The target, a bacterial Hpt domain-containing protein: MSFDLDEDILQDFLIEAGEILELLSEQLVELERSPEDAELLNAIFRGFHTVKGGAGFLSLGELVDACHGAENIFDLLRTGKRQVTPELMDVILEAPVSYTHL

The starting binder, an antibody Fv: VH: EVQLVESGGGVVQPGRSLRLSCAASGFTLRYHYMHWVRQAPGKGPEWVAVITVARGRTHSADSVKGRFTISRDNSFNTLYLQMNSLGPEDTAVYYCARLPPTLVPPPDDDDLAFWGQGTLVTVSS VL: QSVLTQPPSVSGAPGQRVTISCTGSSSNTGRIYLVHWYQQLPGRAPKLLIFDNNKRPSGVPDRFSGSKSGTSASLAITGLQTEDEAYYYCQSGYKRPYDRVFGGGTKVTVL

This is the structural model for those sequences.
Amino acid sequence: MSFDLDEDILQDFLIEAGEILELLSEQLVELERSPEDAELLNAIFRGFHTVKGGAGFLSLGELVDACHGAENIFDLLRTGKRQVTPELMDVILEAPVSYTHL
Amino acid sequence: EVQLVESGGGVVQPGRSLRLSCAASGFTLRYHYMHWVRQAPGKGPEWVAVITVARGRTHSADSVKGRFTISRDNSFNTLYLQMNSLGPEDTAVYYCARLPPTLVPPPDDDDLAFWGQGTLVTVSS
Amino acid sequence: QSVLTQPPSVSGAPGQRVTISCTGSSSNTGRIYLVHWYQQLPGRAPKLLIFDNNKRPSGVPDRFSGSKSGTSASLAITGLQTEDEAYYYCQSGYKRPYDRVFGGGTKVTVL
Repeated sequence: MSFDLDEDILQDFLIEAGEILELLSEQLVELERSPEDAELLNAIFRGFHTVKGGAGFLSLGELVDACHGAENIFDLLRTGKRQVTPELMDVILEAPVSYTHL
Repeated sequence: EVQLVESGGGVVQPGRSLRLSCAASGFTLRYHYMHWVRQAPGKGPEWVAVITVARGRTHSADSVKGRFTISRDNSFNTLYLQMNSLGPEDTAVYYCARLPPTLVPPPDDDDLAFWGQGTLVTVSS
Repeated sequence: QSVLTQPPSVSGAPGQRVTISCTGSSSNTGRIYLVHWYQQLPGRAPKLLIFDNNKRPSGVPDRFSGSKSGTSASLAITGLQTEDEAYYYCQSGYKRPYDRVFGGGTKVTVL
């Protein structure tokens, strides 16, 4: 297995994940202003799902764990099983800080 | 109902510019990676450009870099392609499209891929 | 030329099975993770046929199937029907996760 192949796979994922995580940070701020926006909730869920899937593929276990928790929360929000509240948003916004350190 | 409608194609002389539009309905453009793809007569599709979700970062194929610019207007839910310094090699049907991801599968089948019907650009003396 | 190589044509009689290969170039070998397939009828835009190597969107018959092994992907059409006569394109990623590349296309002819 060549060094270039491993680095290329990781670089492709890190570029995509970094852009998704930046987007998620912005969408979370937007969600505070529009907590009922179903399309936005679905977009946030897809973002965490994508980063989790890529992290699992590349065996980045800490990132998988962080994204899994967020994905579960947003699955509850998008399906209406839980409501967006200021207290929940505070917890969610504190958690994404660790995601930006890829 | 998801719909993408391209417009702005036509016949232009080499060296000229043209701006294509793509009106989207049934979904919010800024939540999706949006692409332009072109197809020359008798050839396969060629990816042209992408604009990313929310931030509007863009990337384009080497064959059009510096000449073509993808953009969008979120207020009108419309995607654009500005094409400058057109040559005969740019003659094609131009499609706007949502395209599936290439590294990690999405969670659902919805919003995977959708193409407009295209608009013809002919660059001819 | 093309980063993704497909045979220019394949043919089969009704009811037969045909396969279409899609092989990454040596320069893109490590970047072919998810392959998608499109069917294009004359005068129409391409339509997604297979995504994520082997999944079918709603409404696509199960006689269409996809597979991937290493740098090579394959689309299979079983029980070939006259309406399957079309061009078929594979598509995958390129330099970045959001960049795309298409194969040159394969004409399927039903004899």

The site was a mostly helical surface. The target presented an acidic stretch (Asp8, Asp12, Glu16, Glu19, Glu22), nonpolar side chains such as Phe13, Leu23 and Phe57, and a region around Phe45, Arg46 and His49. Numbering runs sequentially along each chain rather than by an antibody scheme.

All structures and binding outcomes here were computed, with no affinity measurements behind them. Each trial was compared with the reference, the best design up to that point.

## Trial 1: heavy-chain Arg30→Asn

Arg30, in CDR-H1, formed a salt bridge with the target's Glu30. With Arg30→Asn, predicted binding was preserved. The shorter, neutral Asn made no lasting contact, while heavy-chain Arg55 came to rest against the target's Glu22. The lost bridge was probably worth little, as is common for charge pairs exposed to water.

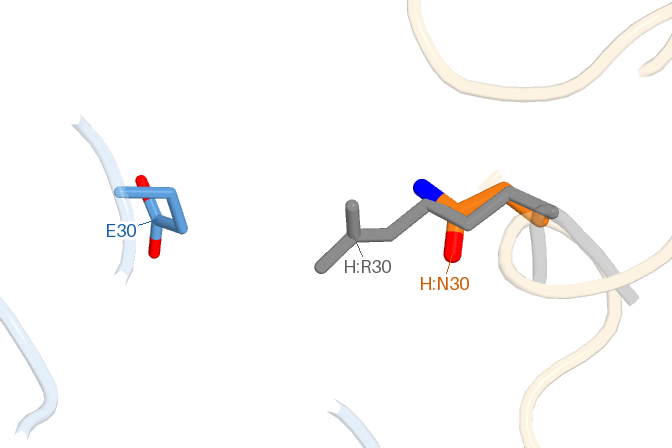
Heavy-chain Arg30→Asn beside the target's Glu30, with the old side chain gray, the new one orange and target residues blue. In every panel, a dashed line is a polar contact in that particular model; the text follows the consensus of the predictions, so the two can differ.

## Trial 2: heavy-chain Tyr31→Asn

Tyr31, also in CDR-H1, hydrogen-bonded to the target's Asp37 and lay against Glu39, Leu40 and Ala43. From what the model said, Tyr31→Asn likely had no effect on binding. Asn stayed against Ala43 and hydrogen-bonded to the target's Gln27. The pose shifted: heavy-chain Arg30 switched from the target's Glu30 to Glu26, and heavy-chain Thr52 hydrogen-bonded to Glu19. These new polar contacts may have offset the loss of the ring.

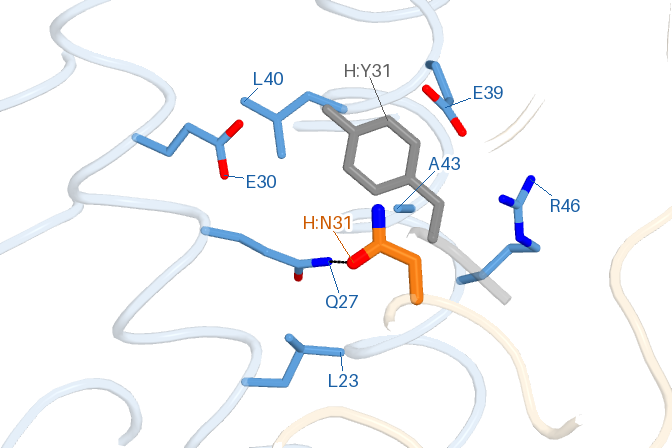
Heavy-chain Tyr31→Asn among target residues including Gln27, Glu39, Leu40 and Ala43.

## Trial 3: heavy-chain Pro106→Thr

Pro106, in CDR-H3, only grazed the target's His49. The predicted binding verdict for Pro106→Thr was steady. Thr was just as marginal, although heavy-chain Asp108 gained a salt bridge with the target's Arg46. The loop apparently did not depend on proline's rigidity here.

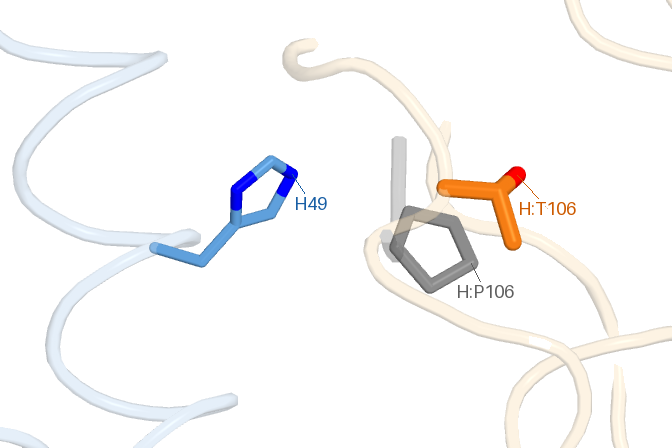
Heavy-chain Pro106→Thr near the target's His49.

## Trial 4: heavy-chain Asp111→Asn

Asp111, in CDR-H3, formed a salt bridge with the target's Arg46. Computed binding for Asp111→Asn was unaltered. Asn, similar in shape but uncharged, had no persistent target contact, which suggested that this bridge was dispensable too.

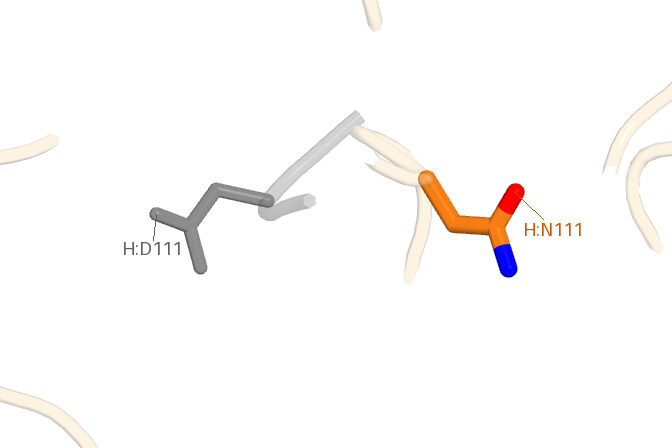
Heavy-chain Asp111→Asn, with the old binder overlaid on the new pose and no target residue near enough to draw.

## Trial 5: heavy-chain His32→Glu + Pro107→Gln

His32, in CDR-H1, brushed the target's Arg46, while Pro107, in CDR-H3, sat against Phe45 and His49. In the His32→Glu + Pro107→Gln mutant, predicted binding was diminished, and the starting design remained the reference.

Glu32 formed a salt bridge with Arg46. Gln107 kept Phe45, lost His49 and made a backbone hydrogen bond with the target's Arg78. Heavy-chain Arg30 again traded the target's Glu30 for Glu26, and heavy-chain Tyr31 reached Leu23 and Gln27. The contacts did not explain the decline, and neither substitution could be blamed individually.

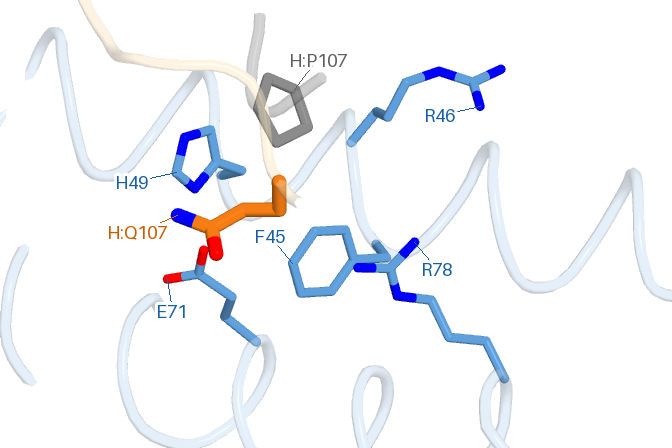
Heavy-chain Pro107→Gln with the target's Phe45, Arg46, His49, Glu71 and Arg78.

## Trial 6: heavy-chain Arg55→Lys + Asp111→Glu

Arg55, in CDR-H2, leaned on the target's Glu26, and Asp111 paired with Arg46. According to the model, Arg55→Lys + Asp111→Glu likely enhanced binding, so this became the reference.

Lys55 lay along the target's Glu19 and formed a salt bridge with Glu22. Glu111 kept the Arg46 bridge and also pressed against that side chain, while heavy-chain Tyr31 lost the target's Leu40. Both substitutions preserved charge, so a better geometric fit was a plausible reason, though the credit could not be divided.

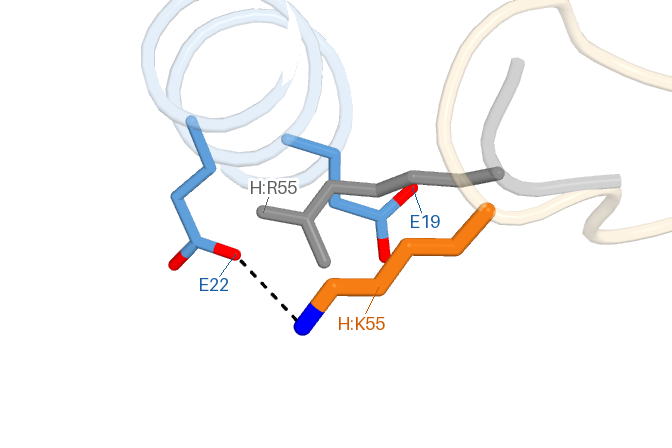
Heavy-chain Arg55→Lys by the target's Glu19 and Glu22, with the old binder overlaid on the new pose.

## Trial 7: light-chain Pro97→Leu

In the current reference, Pro97 of CDR-L3 touched the target's Ile9. The modelled binding verdict for Pro97→Leu was improved, and it was carried forward.

Leu nestled against the target's Asp12 and Phe13 and made a backbone hydrogen bond with Asp12. Light-chain Tyr33 and Arg96 reached the target's Leu5 and Asp8, respectively, and heavy-chain Tyr31 regained Leu40. Leucine offers a larger nonpolar side chain and the backbone NH that proline lacks, and either could have helped seat the loop.

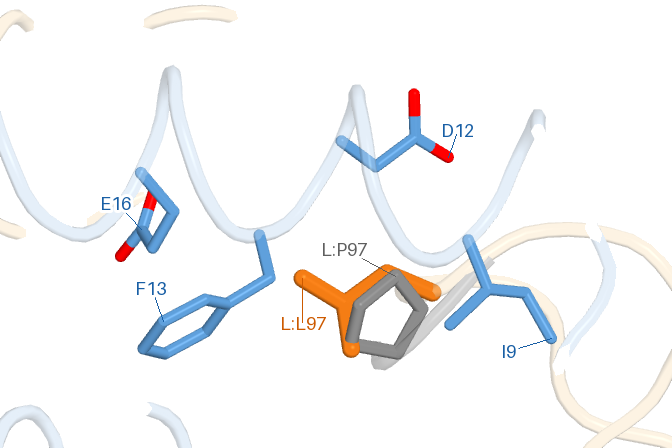
Light-chain Pro97→Leu with the target's Ile9, Asp12, Phe13 and Glu16.

## Trial 8: heavy-chain Arg57→Lys

Arg57, in CDR-H2, lay against the target's Glu19 and formed a salt bridge with it. For Arg57→Lys, computed binding was unchanged. Lys reproduced both interactions, so either long, positive side chain seemed adequate.

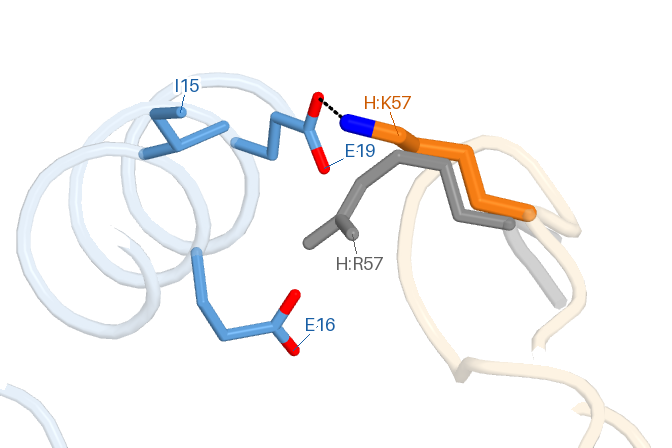
Heavy-chain Arg57→Lys near the target's Ile15, Glu16 and Glu19.

## Trial 9: light-chain Tyr33→Trp

Tyr33, in CDR-L1, rested on the target's Leu5. The Tyr33→Trp mutant was predicted to preserve binding. Trp contacted the target's Ile9 instead, probably swapping one nonpolar contact for another of similar value.

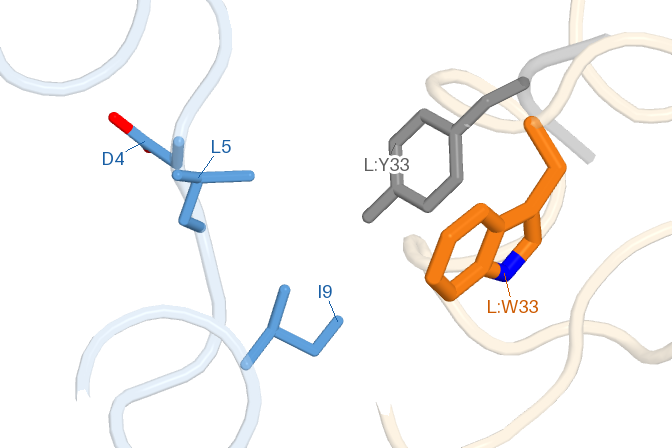
Light-chain Tyr33→Trp beside the target's Asp4, Leu5 and Ile9.

## Trial 10: heavy-chain Pro107→Lys

Pro107 still sat against the target's Phe45 and His49. Going by the model, Pro107→Lys likely had no effect on binding. Lys kept Phe45 and made a backbone hydrogen bond with His49, its aliphatic stem perhaps standing in for the ring. Proline was thus not essential in this background, though that did not settle which substitution hurt in trial 5.

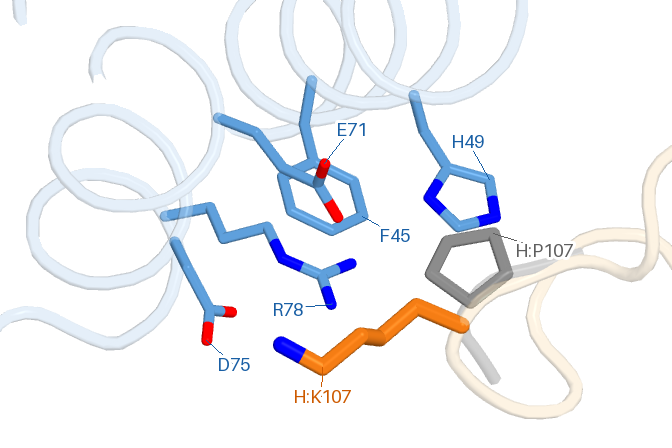
Heavy-chain Pro107→Lys with the target's Phe45, His49, Glu71, Asp75 and Arg78.

## Trial 11: heavy-chain Lys55→Arg + light-chain Asp99→Tyr

Lys55 lay along the target's Glu19 and paired with Glu22, whereas Asp99, in CDR-L3, had no stable target contact. The predicted verdict for the pair was steady binding.

Arg55 matched the lysine's contacts, and Tyr99 found no partner. Heavy-chain Leu103 gained the target's Phe13, while light-chain Tyr33 lost Leu5 and light-chain Tyr98 lost its hydrogen bond to Glu16. Heavy-chain position 55 appeared to accept either basic residue, although the second substitution clouded the comparison.

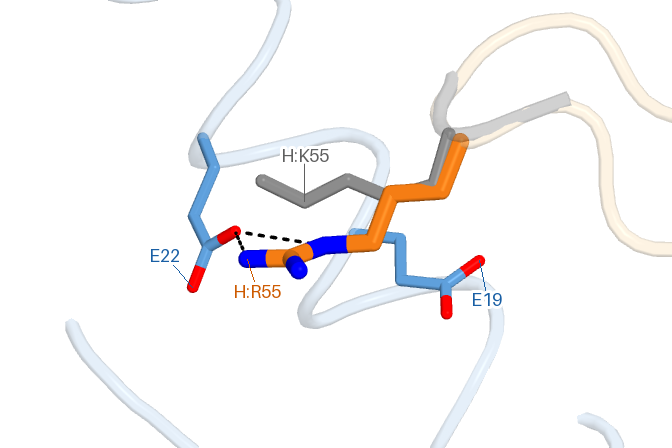
Heavy-chain Lys55→Arg next to the target's Glu19 and Glu22.

## Trial 12: light-chain Ile32→Arg

Ile32, in CDR-L1, made no consistent contact with the target. For Ile32→Arg, the computed result was tighter binding, and this became the reference.

Arg hydrogen-bonded to the backbone of the target's Asp4 and lay against Leu5 and Phe57. Heavy-chain Leu103 picked up the target's Phe13, while heavy-chain Tyr33 stopped leaning on Glu16. Arginine's reach probably made the difference, letting it cover nonpolar surface and donate a hydrogen bond from a previously idle position.

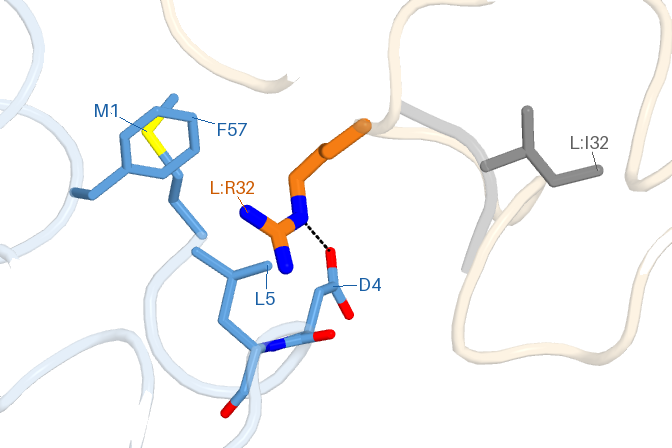
Light-chain Ile32→Arg with the target's Met1, Asp4, Leu5 and Phe57, the old binder overlaid on the new pose.

## Trial 13: heavy-chain Phe27→Leu

Phe27, in CDR-H1, skimmed the target's Glu39. In the Phe27→Leu mutant, modelled binding was preserved. Leu made the same glancing contact, suggesting that little depended on the aromatic ring.

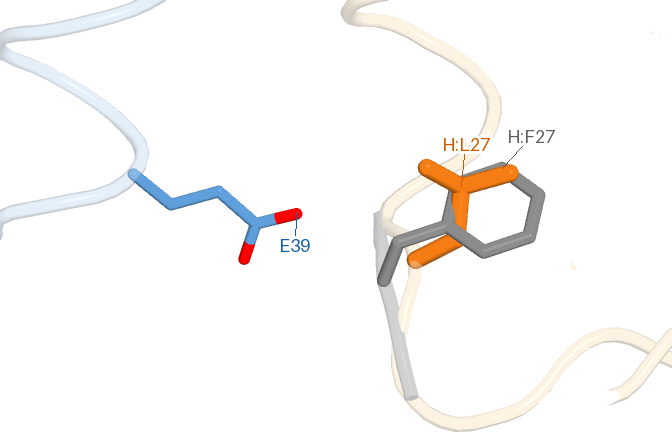
Heavy-chain Phe27→Leu near the target's Glu39.

## Trial 14: heavy-chain His32→Trp

His32 was only just in touch with the target's Arg46. The model indicated that His32→Trp likely left binding unchanged. Trp settled against Arg46, and heavy-chain Tyr31 gained a backbone hydrogen bond with that residue. Aromatic rings often pair well with arginine, but these contacts brought no evident benefit.

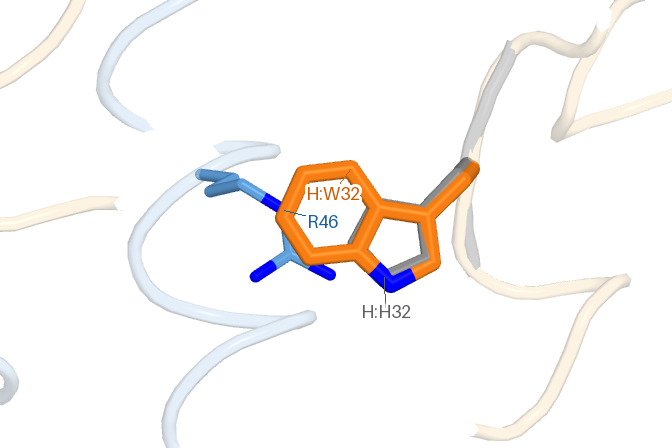
Heavy-chain His32→Trp beside the target's Arg46.

## Trial 15: heavy-chain Asp108→Tyr

Asp108, in CDR-H3, had paired with the target's Arg78 at the start but had no regular partner in the current reference. The computed binding verdict for Asp108→Tyr was steady. Tyr lay against the target's Phe45 and Arg78. The target's Arg46 also gained a backbone hydrogen bond with heavy-chain Tyr31 and a salt bridge with heavy-chain Glu111, a pairing the reference had lost. Why these additions did not help was unclear.

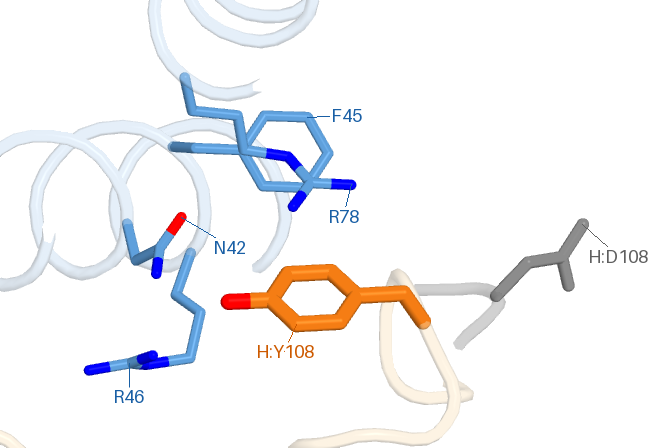
Heavy-chain Asp108→Tyr with the target's Asn42, Phe45, Arg46 and Arg78.

## What the predictions favored

The best design came from trial 12 and carried heavy-chain Arg55→Lys + Asp111→Glu and light-chain Pro97→Leu + Ile32→Arg. It was predicted to bind far better than the start, with a confidently modelled interface.

Its sequence: VH: EVQLVESGGGVVQPGRSLRLSCAASGFTLRYHYMHWVRQAPGKGPEWVAVITVAKGRTHSADSVKGRFTISRDNSFNTLYLQMNSLGPEDTAVYYCARLPPTLVPPPDDDELAFWGQGTLVTVSS VL: QSVLTQPPSVSGAPGQRVTISCTGSSSNTGRRYLVHWYQQLPGRAPKLLIFDNNKRPSGVPDRFSGSKSGTSASLAITGLQTEDEAYYYCQSGYKRLYDRVFGGGTKVTVL

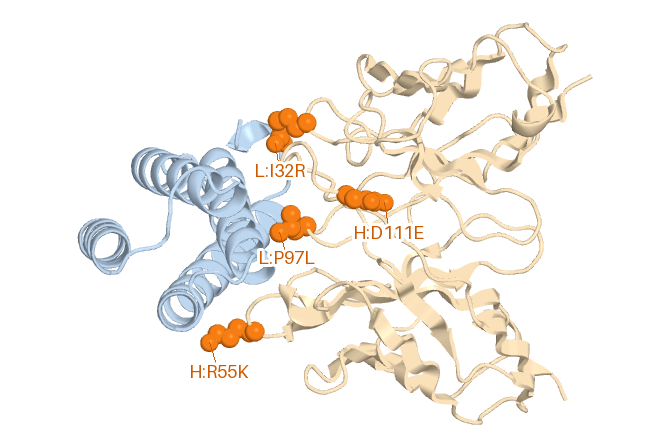
The final complex, with the target pale blue, the binder pale orange and side chains that differ from the start as orange spheres.

The predictions most clearly favored covering the target's Leu5, Phe13 and Phe57 while making hydrogen bonds nearby. That called for a long hydrogen-bond donor, Arg, at light-chain 32 and a nonpolar Leu in place of proline at light-chain 97. Heavy-chain Leu103 and Val104, never varied, covered the same phenylalanines.

Along the target's acidic stretch, the models supported Lys or Arg at heavy-chain 55 and 57, facing Glu22 and Glu19, while light-chain Arg96 paired with Asp12. Heavy-chain Ala54 supplied a small nonpolar contact with the target's Ile20 and Leu23. Heavy-chain Glu111 was favored only as part of a pair, and its salt bridge did not persist.

CDR-H1 and heavy-chain positions 106 to 108 tolerated varied single substitutions without a predicted gain. The predictions argued against combining heavy-chain His32→Glu + Pro107→Gln, and against counting on extra contacts around the target's Phe45, Arg46 and Arg78 to strengthen binding.